Researcher: The target is cell wall mannoprotein 1 from Aspergillus, possibly just one domain of it, and the binder is a 66-residue minibinder.

Target sequence: MLAKHVLAVLLSVGASAIPFDKRDASAVLADFGTLSTDLSALGSAISSFDGTLNGALAVQQKEGVVETTLKQTVSDVKASTAFSAADSTSVTNAVTGLEPNIVTVLNDLVSKKSGFDSAGVTSVVVSDLNSLHGLTGQLSTELQAKVTSGDASTISAEAARLDAEYQKAIAAFS

Starting binder: EDELEEEEELIEERMKEAEEMMEKMEAGGMTDEDSKKQYEIMKVLLEKFKKGMKDLKELKKKREEQ

Structure prediction before any mutation:
Amino acid sequence: MLAKHVLAVLLSVGASAIPFDKRDASAVLADFGTLSTDLSALGSAISSFDGTLNGALAVQQKEGVVETTLKQTVSDVKASTAFSAADSTSVTNAVTGLEPNIVTVLNDLVSKKSGFDSAGVTSVVVSDLNSLHGLTGQLSTELQAKVTSGDASTISAEAARLDAEYQKAIAAFS
Amino acid sequence: EDELEEEEELIEERMKEAEEMMEKMEAGGMTDEDSKKQYEIMKVLLEKFKKGMKDLKELKKKREEQ
């Protein structure tokens, strides 16, 4: 007769009530959320590329935002102390969750190769791929130094897969 | 060989176009933050075109040496 129990699955309680090192993980997690948004916006600009210099400007604007967020993320990871086991899991899940976003952008670039080539902007795309490749690798290296050894192995495996995807994309434009 | 010559011509055209657009942006005054950001991004594009031209000319030189 009484109302049923409602099992509420409470999402993670905020890091703001936890030790200083969890606050550092919160900044890195926020950076990953921003990076996901930035990668999506870049993908949209690539999809909309119209073959003009103004179109290249639009793509470069979004690519620049991705680079800025990647640099901020690297900086925040470097400034963090080693993550707790719980934070290590959260950070590792977040960064591995970004892999599809990165791969989608790389595939979008390759799918638009003929348009970029015809527009004379191949050198811009190659430059962007090299920059993103380097920053993505740097982020992976810095994360591996702060997470648990098991999570470092997971991130290392992701880094290897992404390295292959970057090399494939760069080769497609070479 | 003809592909490299066509690519060189396209890059030259993009560089001239970028320089002309930057001149127009300068003449327009760049009075707000969006205009200033677009100008800076165009500068970045121009530098990437210049690097691409340099790399292409080096590739052409290597192929001529073979």

Where is the site?

Modeller: It is mostly helical, spanning target residues L53 to E67 and D117 to D128, with G120 in a loop. Two binder helices face it. Nothing here is measured in a lab: the structures are computed, and each effect is judged from the predicted interface.

Researcher: The first candidate has I41→T and F49→L, in the binder's second helix. I41 rests on target L57, Q60 and Q61, and F49 on target L53, V121 and V124. How does recognition change?

Modeller: Predicted recognition improves, making this the baseline. T41 keeps the same partners, while L49 holds the valines but leaves L53. Binder R14 gains contact with target A119, and binder L45 loses L57. A small polar threonine may suit the glutamines, though neither mutation is isolated.

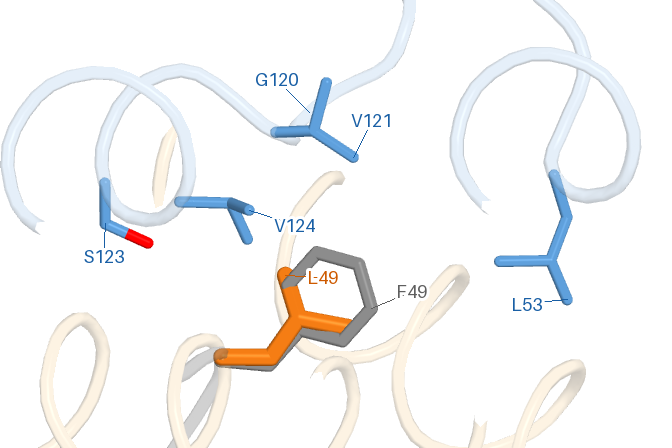
F49→L near target L53, V121 and V124, with the old side chain gray, the new one orange and target residues blue. Only one of the repeated predictions is pictured each time, with dashes for its possible hydrogen bonds; a bond that most other predictions lack is treated as absent in the text.

Researcher: Binder R14, in the first helix, hydrogen-bonds to the backbone of target A119 and touches G120 and V121. Binder L45 meets target A56, Q60 and V124, and T41 meets L57 and the glutamines. Claim: R14→F, T41→R and L45→Y make a better binder. Agree?

Modeller: Disagree; predicted binding is far worse, with no reliable placement. Phenylalanine cannot make arginine's side-chain hydrogen bond, and the other two may crowd the interface.

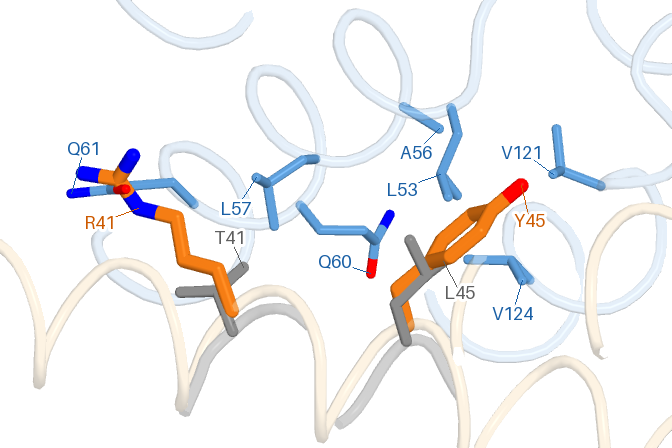
L45→Y and T41→R on the baseline pose, near target A56, L57, Q60 and V124.

Researcher: Is binding enhanced by L10→N and T41→V? Binder L10 lies against target G120, and T41 against L57, Q60 and Q61.

Modeller: No, it is predicted to be greatly diminished, and the pose is uncertain. The starting design docks with isoleucine at 41, so I suspect the loss of leucine's nonpolar cover over G120 more than the valine.

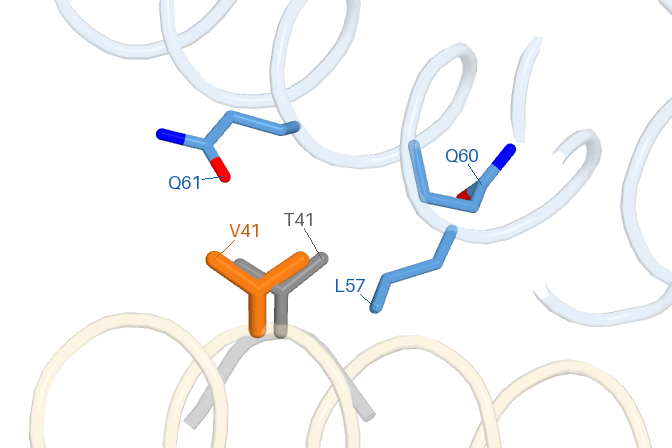
T41→V on the baseline pose, near target L57, Q60 and Q61.

Researcher: Comment on L10→R, L45→W and K48→Y. L10 covers target G120, and L45 meets A56, Q60 and V124. Binder K48 hydrogen-bonds to target Q60, forms salt bridges with E63 and D128, and lies along V124 and S127.

Modeller: They strongly disfavour predicted binding, leaving no trustworthy pose. Tyrosine gives up the charge that complements both acids, and tryptophan may be too bulky.

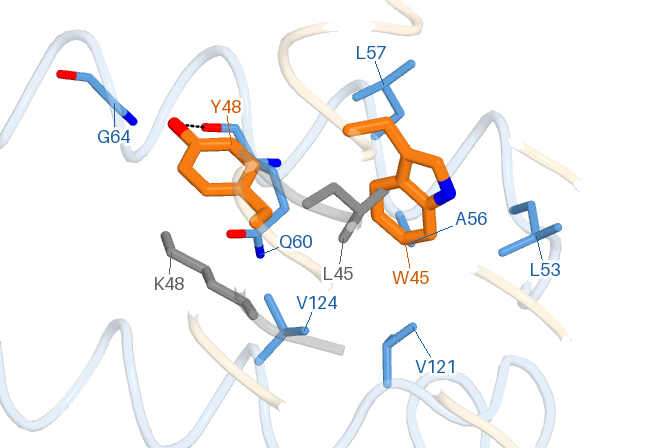
K48→Y and L45→W near target A56, L57, Q60 and V124.

Researcher: Do M21→Q, M42→V and G52→H make the binder stick better? M21 grazes target L53 and N54, M42 rests on L53 and L57, and G52 grazes S123.

Modeller: No, predicted binding is much worse. Q21 hydrogen-bonds to target N54 and H52 to S123, but V42 reaches only L57. Binder L45 trades Q60 and V124 for L57, and K48 loses its bond to Q60. New bonds at the rim apparently cannot repay disrupted central packing.

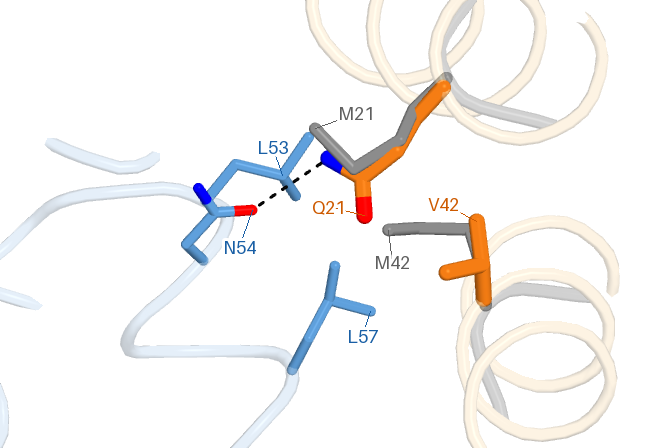
M21→Q and M42→V near target L53, N54 and L57.

Researcher: R14 bonds to target A119, and binder E17 leans on target L53. What is the effect of R14→M and E17→L?

Modeller: Negative, and heavily so in the prediction, which finds no convincing pose. Both replace charged residues with nonpolar ones, possibly losing polar interactions that help orient the first helix.

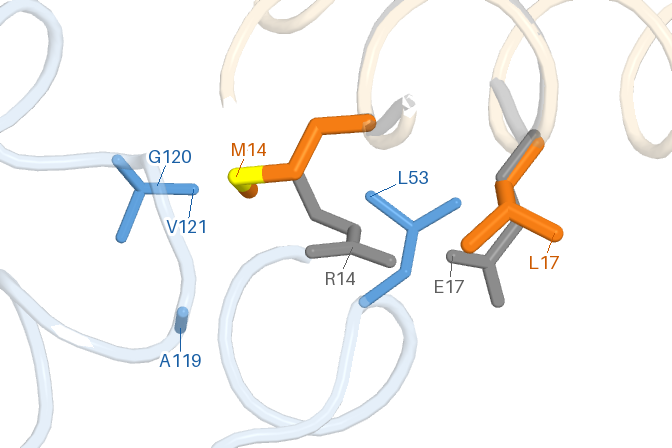
R14→M and E17→L on the baseline pose, near target L53, A119 and G120.

Researcher: How do R14→L, M42→L and K48→V affect recognition? The old residues meet the target at A119, at L53 and L57, and at E63 and D128, respectively.

Modeller: Predicted recognition suffers badly, and the binder has no clear position. Losing the backbone bond and both salt bridges could explain that, so leucine at 42 cannot be judged.

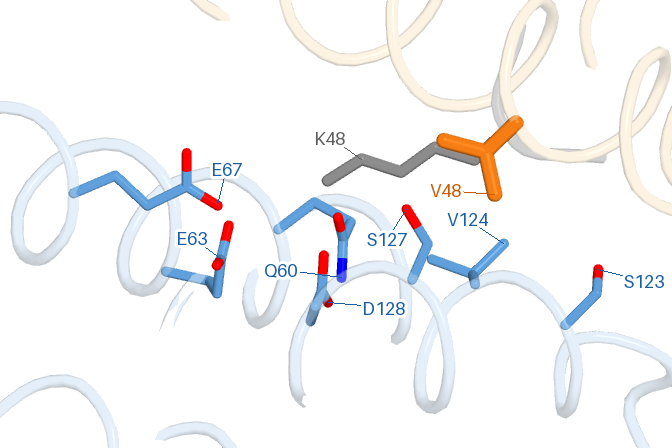
K48→V on the baseline pose, near target Q60, E63, V124 and D128.

Researcher: R14 reaches target A119 to V121, and binder L49 sits on target V121 and V124. Would you agree that R14→I with L49→M binds better?

Modeller: No, it is modelled as far worse, without a dependable pose. Methionine preserves the nonpolar character at 49, which makes the short, branched replacement for arginine the likelier problem.

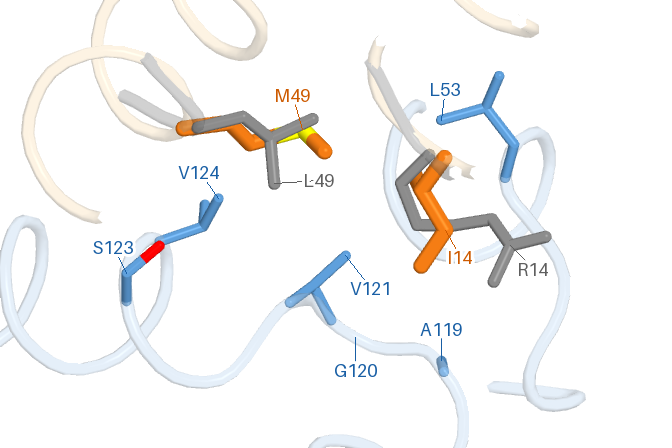
R14→I and L49→M on the baseline pose, near target A119, G120, V121 and V124.

Researcher: Binder I11 just brushes target G120, and E17 rests on L53. Do I11→V and E17→Q enhance binding?

Modeller: No, predicted binding is sharply diminished. V11 still brushes G120, while Q17 only skims L53. Such small contact changes do not explain so large a drop.

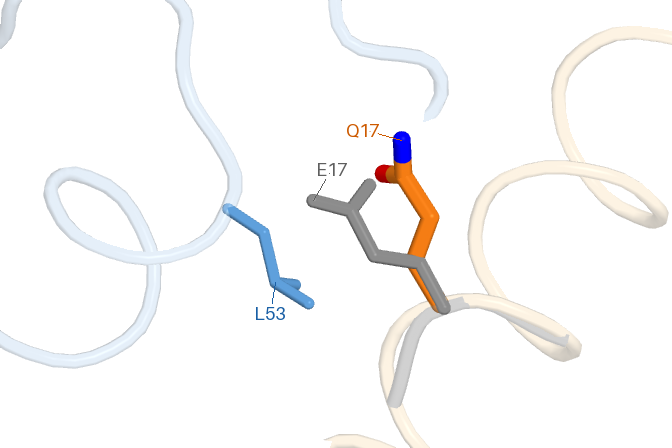
E17→Q beside target L53.

Researcher: Do L10→F, R14→V and K48→Q favour or disfavour binding? L10 and R14 hold the target around A119 and G120, and K48 pairs with E63 and D128.

Modeller: They are predicted to disfavour it greatly, with the docking unresolved. Glutamine can hydrogen-bond but cannot form salt bridges, and valine lacks arginine's reach; either might matter.

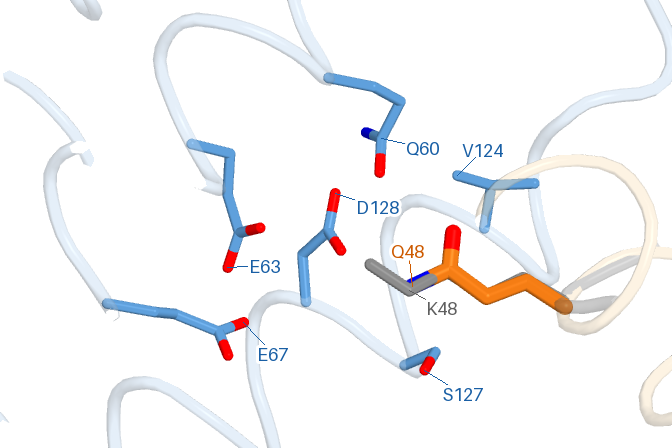
K48→Q on the baseline pose, near target Q60, E63 and D128.

Researcher: Does the binder hold on better with A18→V, T41→S and L45→D? A18 grazes target L53, T41 meets L57, Q60 and Q61, and L45 meets A56, Q60 and V124.

Modeller: No, expected binding is far worse, and no credible pose emerges. Aspartate would put a charge against nonpolar A56 and V124, probably the costliest of the three.

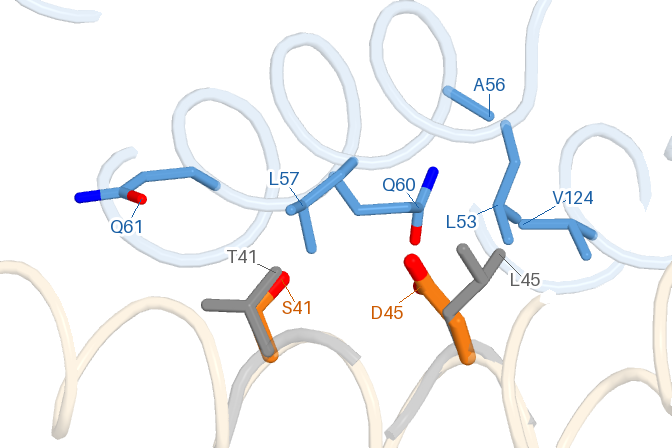
L45→D and T41→S on the baseline pose, near target A56, L57, Q60 and V124.

Researcher: Binder K37 has no lasting target contact, and G52 only grazes target S123. Your short verdict on K37→E and G52→L?

Modeller: Strongly negative, as predicted, with no settled pose. The old contacts offer little explanation. Leucine might crowd S123, or the charge reversal might be unwelcome near an acidic surface.

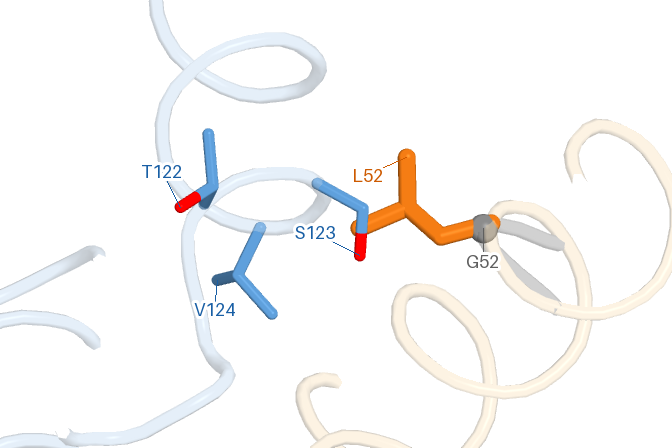
G52→L on the baseline pose, near target T122, S123 and V124.

Researcher: What happens to recognition with E17→Q and M42→I? Both old residues touch target L53, and M42 also touches L57.

Modeller: It suffers severely in the prediction, and placement is unreliable. Isoleucine may lack methionine's reach. E17→Q also recurs from another poor candidate, raising suspicion without isolating it.

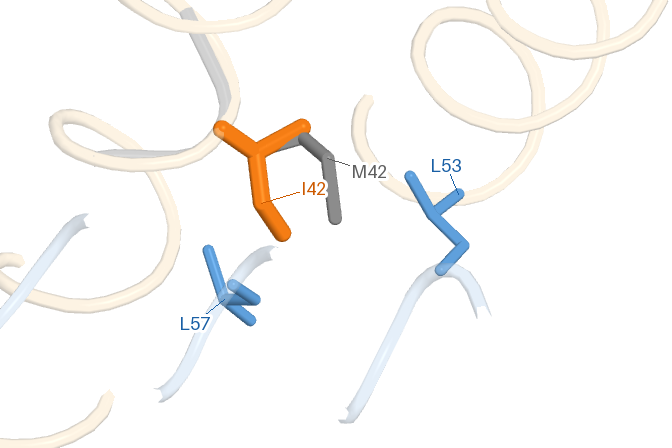
M42→I on the baseline pose, near target L53 and L57.

Researcher: L45 meets target A56, Q60 and V124, K48 pairs with E63 and D128, and G52 grazes S123. Suppose I claim that L45→F, K48→D and G52→A give a better binder.

Modeller: I disagree; it is computed to bind far worse, with no firm pose. Aspartate at 48 would face two target acids, probably turning attraction into repulsion, and the ring at 45 may fit poorly.

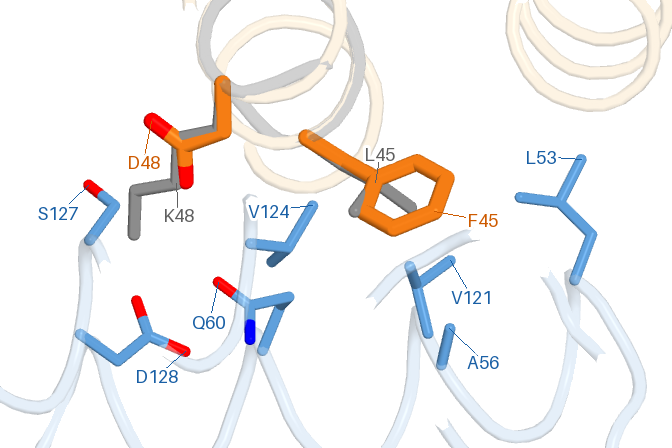
K48→D and L45→F on the baseline pose, near target A56, Q60, V124 and D128.

Researcher: Is binding enhanced by A18→L and K37→I? A18 hardly reaches target L53, and K37 has no steady partner.

Modeller: Yes, predicted binding is enhanced, and this becomes the baseline. L18 packs against target L57, and I37 brushes Q61. Binder L45 regains L57, though E17 and M42 leave L53 and K48 leaves S127. Better nonpolar cover of L57 is a plausible reason, but the mutations share the credit.

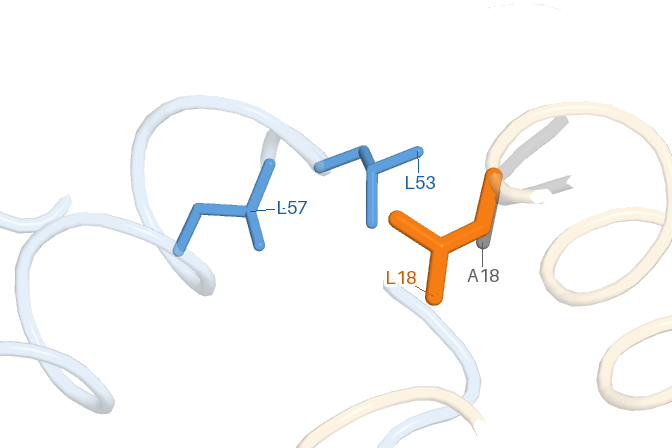
A18→L near target L53 and L57.

Researcher: Comment on L10→F, R14→S and G52→R. L10 and R14 lie on target G120, R14 also touches and bonds to A119, and G52 grazes S123.

Modeller: They disfavour predicted binding. F10 moves to target S118, S14 keeps the backbone bond without the packing, and R52 rests on S123. Binder I11 picks up G120, and E17 and L18 pick up L53, but K48 loses E63. Arginine's long side chain may therefore matter beyond its hydrogen bond.

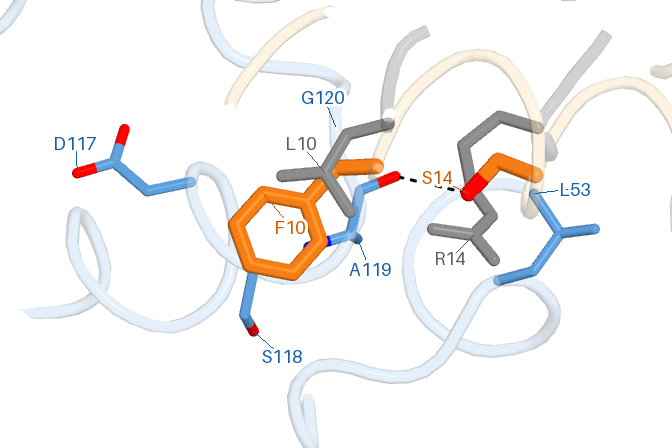
L10→F and R14→S near target S118, A119 and G120.

Researcher: Binder L18 now rests on target L57, and L49 on V124. Do L18→R and L49→F make it stick better?

Modeller: No, predicted binding is much worse, with no believable pose. The starting design accommodates F49, so placing a charge against L57 is the stronger suspect.

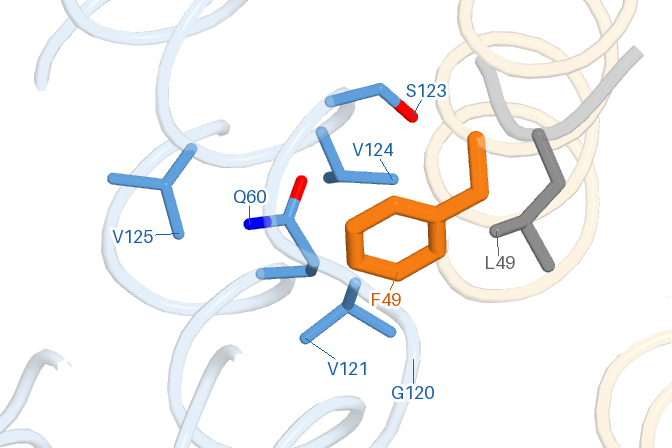
L49→F on the baseline pose, near target V121, S123 and V124.

Researcher: Binder E8 has no steady contact, I11 brushes target G120, and L45 meets L57 and V124. The effect of E8→M, I11→V and L45→M?

Modeller: Positive, by prediction, so all three enter the baseline. M45 spans target A56, L57, Q60 and V124, while M8 stays clear and V11 still brushes G120. Binder L18 gains L53, and K48 regains S127 but loses E63. Flexible methionine probably fills the central space better, although it is not isolated. I11→V is evidently tolerable here, which adds to the suspicion of E17→Q.

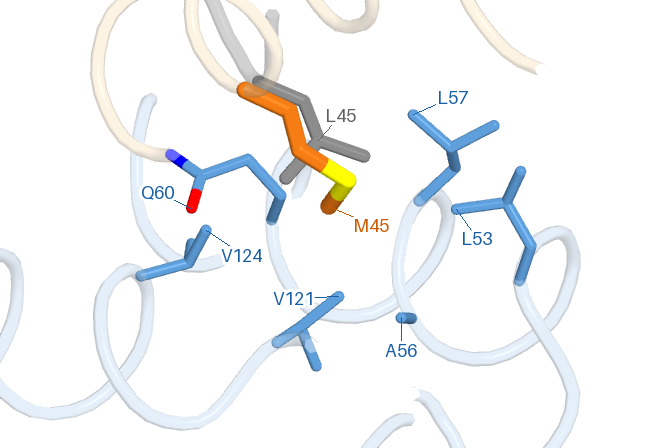
L45→M near target A56, L57, Q60 and V124.

Researcher: How does recognition respond to V11→A, M45→L and K48→R? V11 brushes target G120, M45 spans A56, L57, Q60 and V124, and K48 lies along V124 and S127, pairing with D128.

Modeller: Predicted recognition suffers greatly. R48 keeps those contacts, adds salt bridges to target E63 and E67, and hydrogen-bonds to S131. A11 still brushes G120, but L45 loses A56 and Q60. Extra salt bridges evidently guarantee nothing. Thinner packing may contribute, though earlier baselines manage with L45, so the contacts do not fully explain the drop.

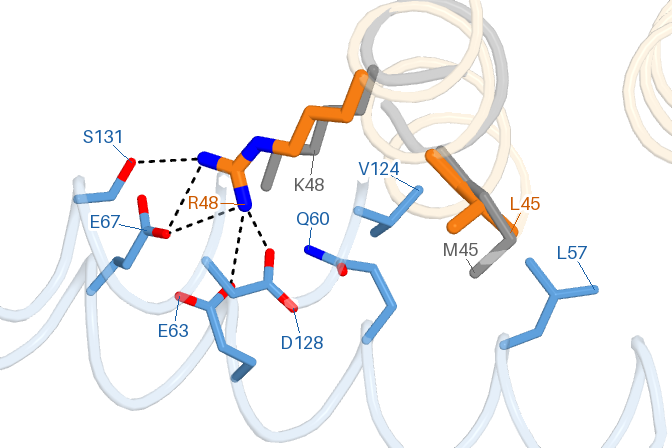
K48→R and M45→L near target L57, Q60, E63, E67 and D128.

Researcher: Which design is best overall?

Modeller: The one carrying E8→M, I11→V, A18→L, K37→I, I41→T, L45→M and F49→L. It is predicted to bind far better than the start, with a confidently modelled interface.

Final binder: EDELEEEMELVEERMKELEEMMEKMEAGGMTDEDSKIQYETMKVMLEKLKKGMKDLKELKKKREEQ

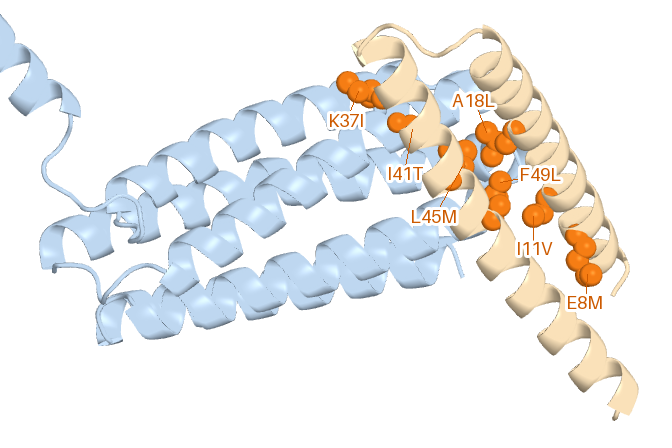
The whole final complex, with the target pale blue, the binder pale orange and side chains that differ from the start as orange spheres.

Researcher: What does this target want from a binder?

Modeller: The predictions favour nonpolar, non-aromatic side chains over target L53, A56, L57, V121 and V124: binder L18, M42, M45 and L49. Beside them, small polar T41 meets L57, Q60 and Q61, and I37 rests on Q61. They also favour L10 and long-reaching R14 around target G120, and lysine at 48 paired with target D128. Binder E17 seems worth keeping, for unclear reasons.

They argue against rings or charge at 45, charge at 18, replacing R14 or K48, enlarging G52, and trading central packing for polar contacts at the rim. Since every candidate combines mutations, each of these preferences is an inference.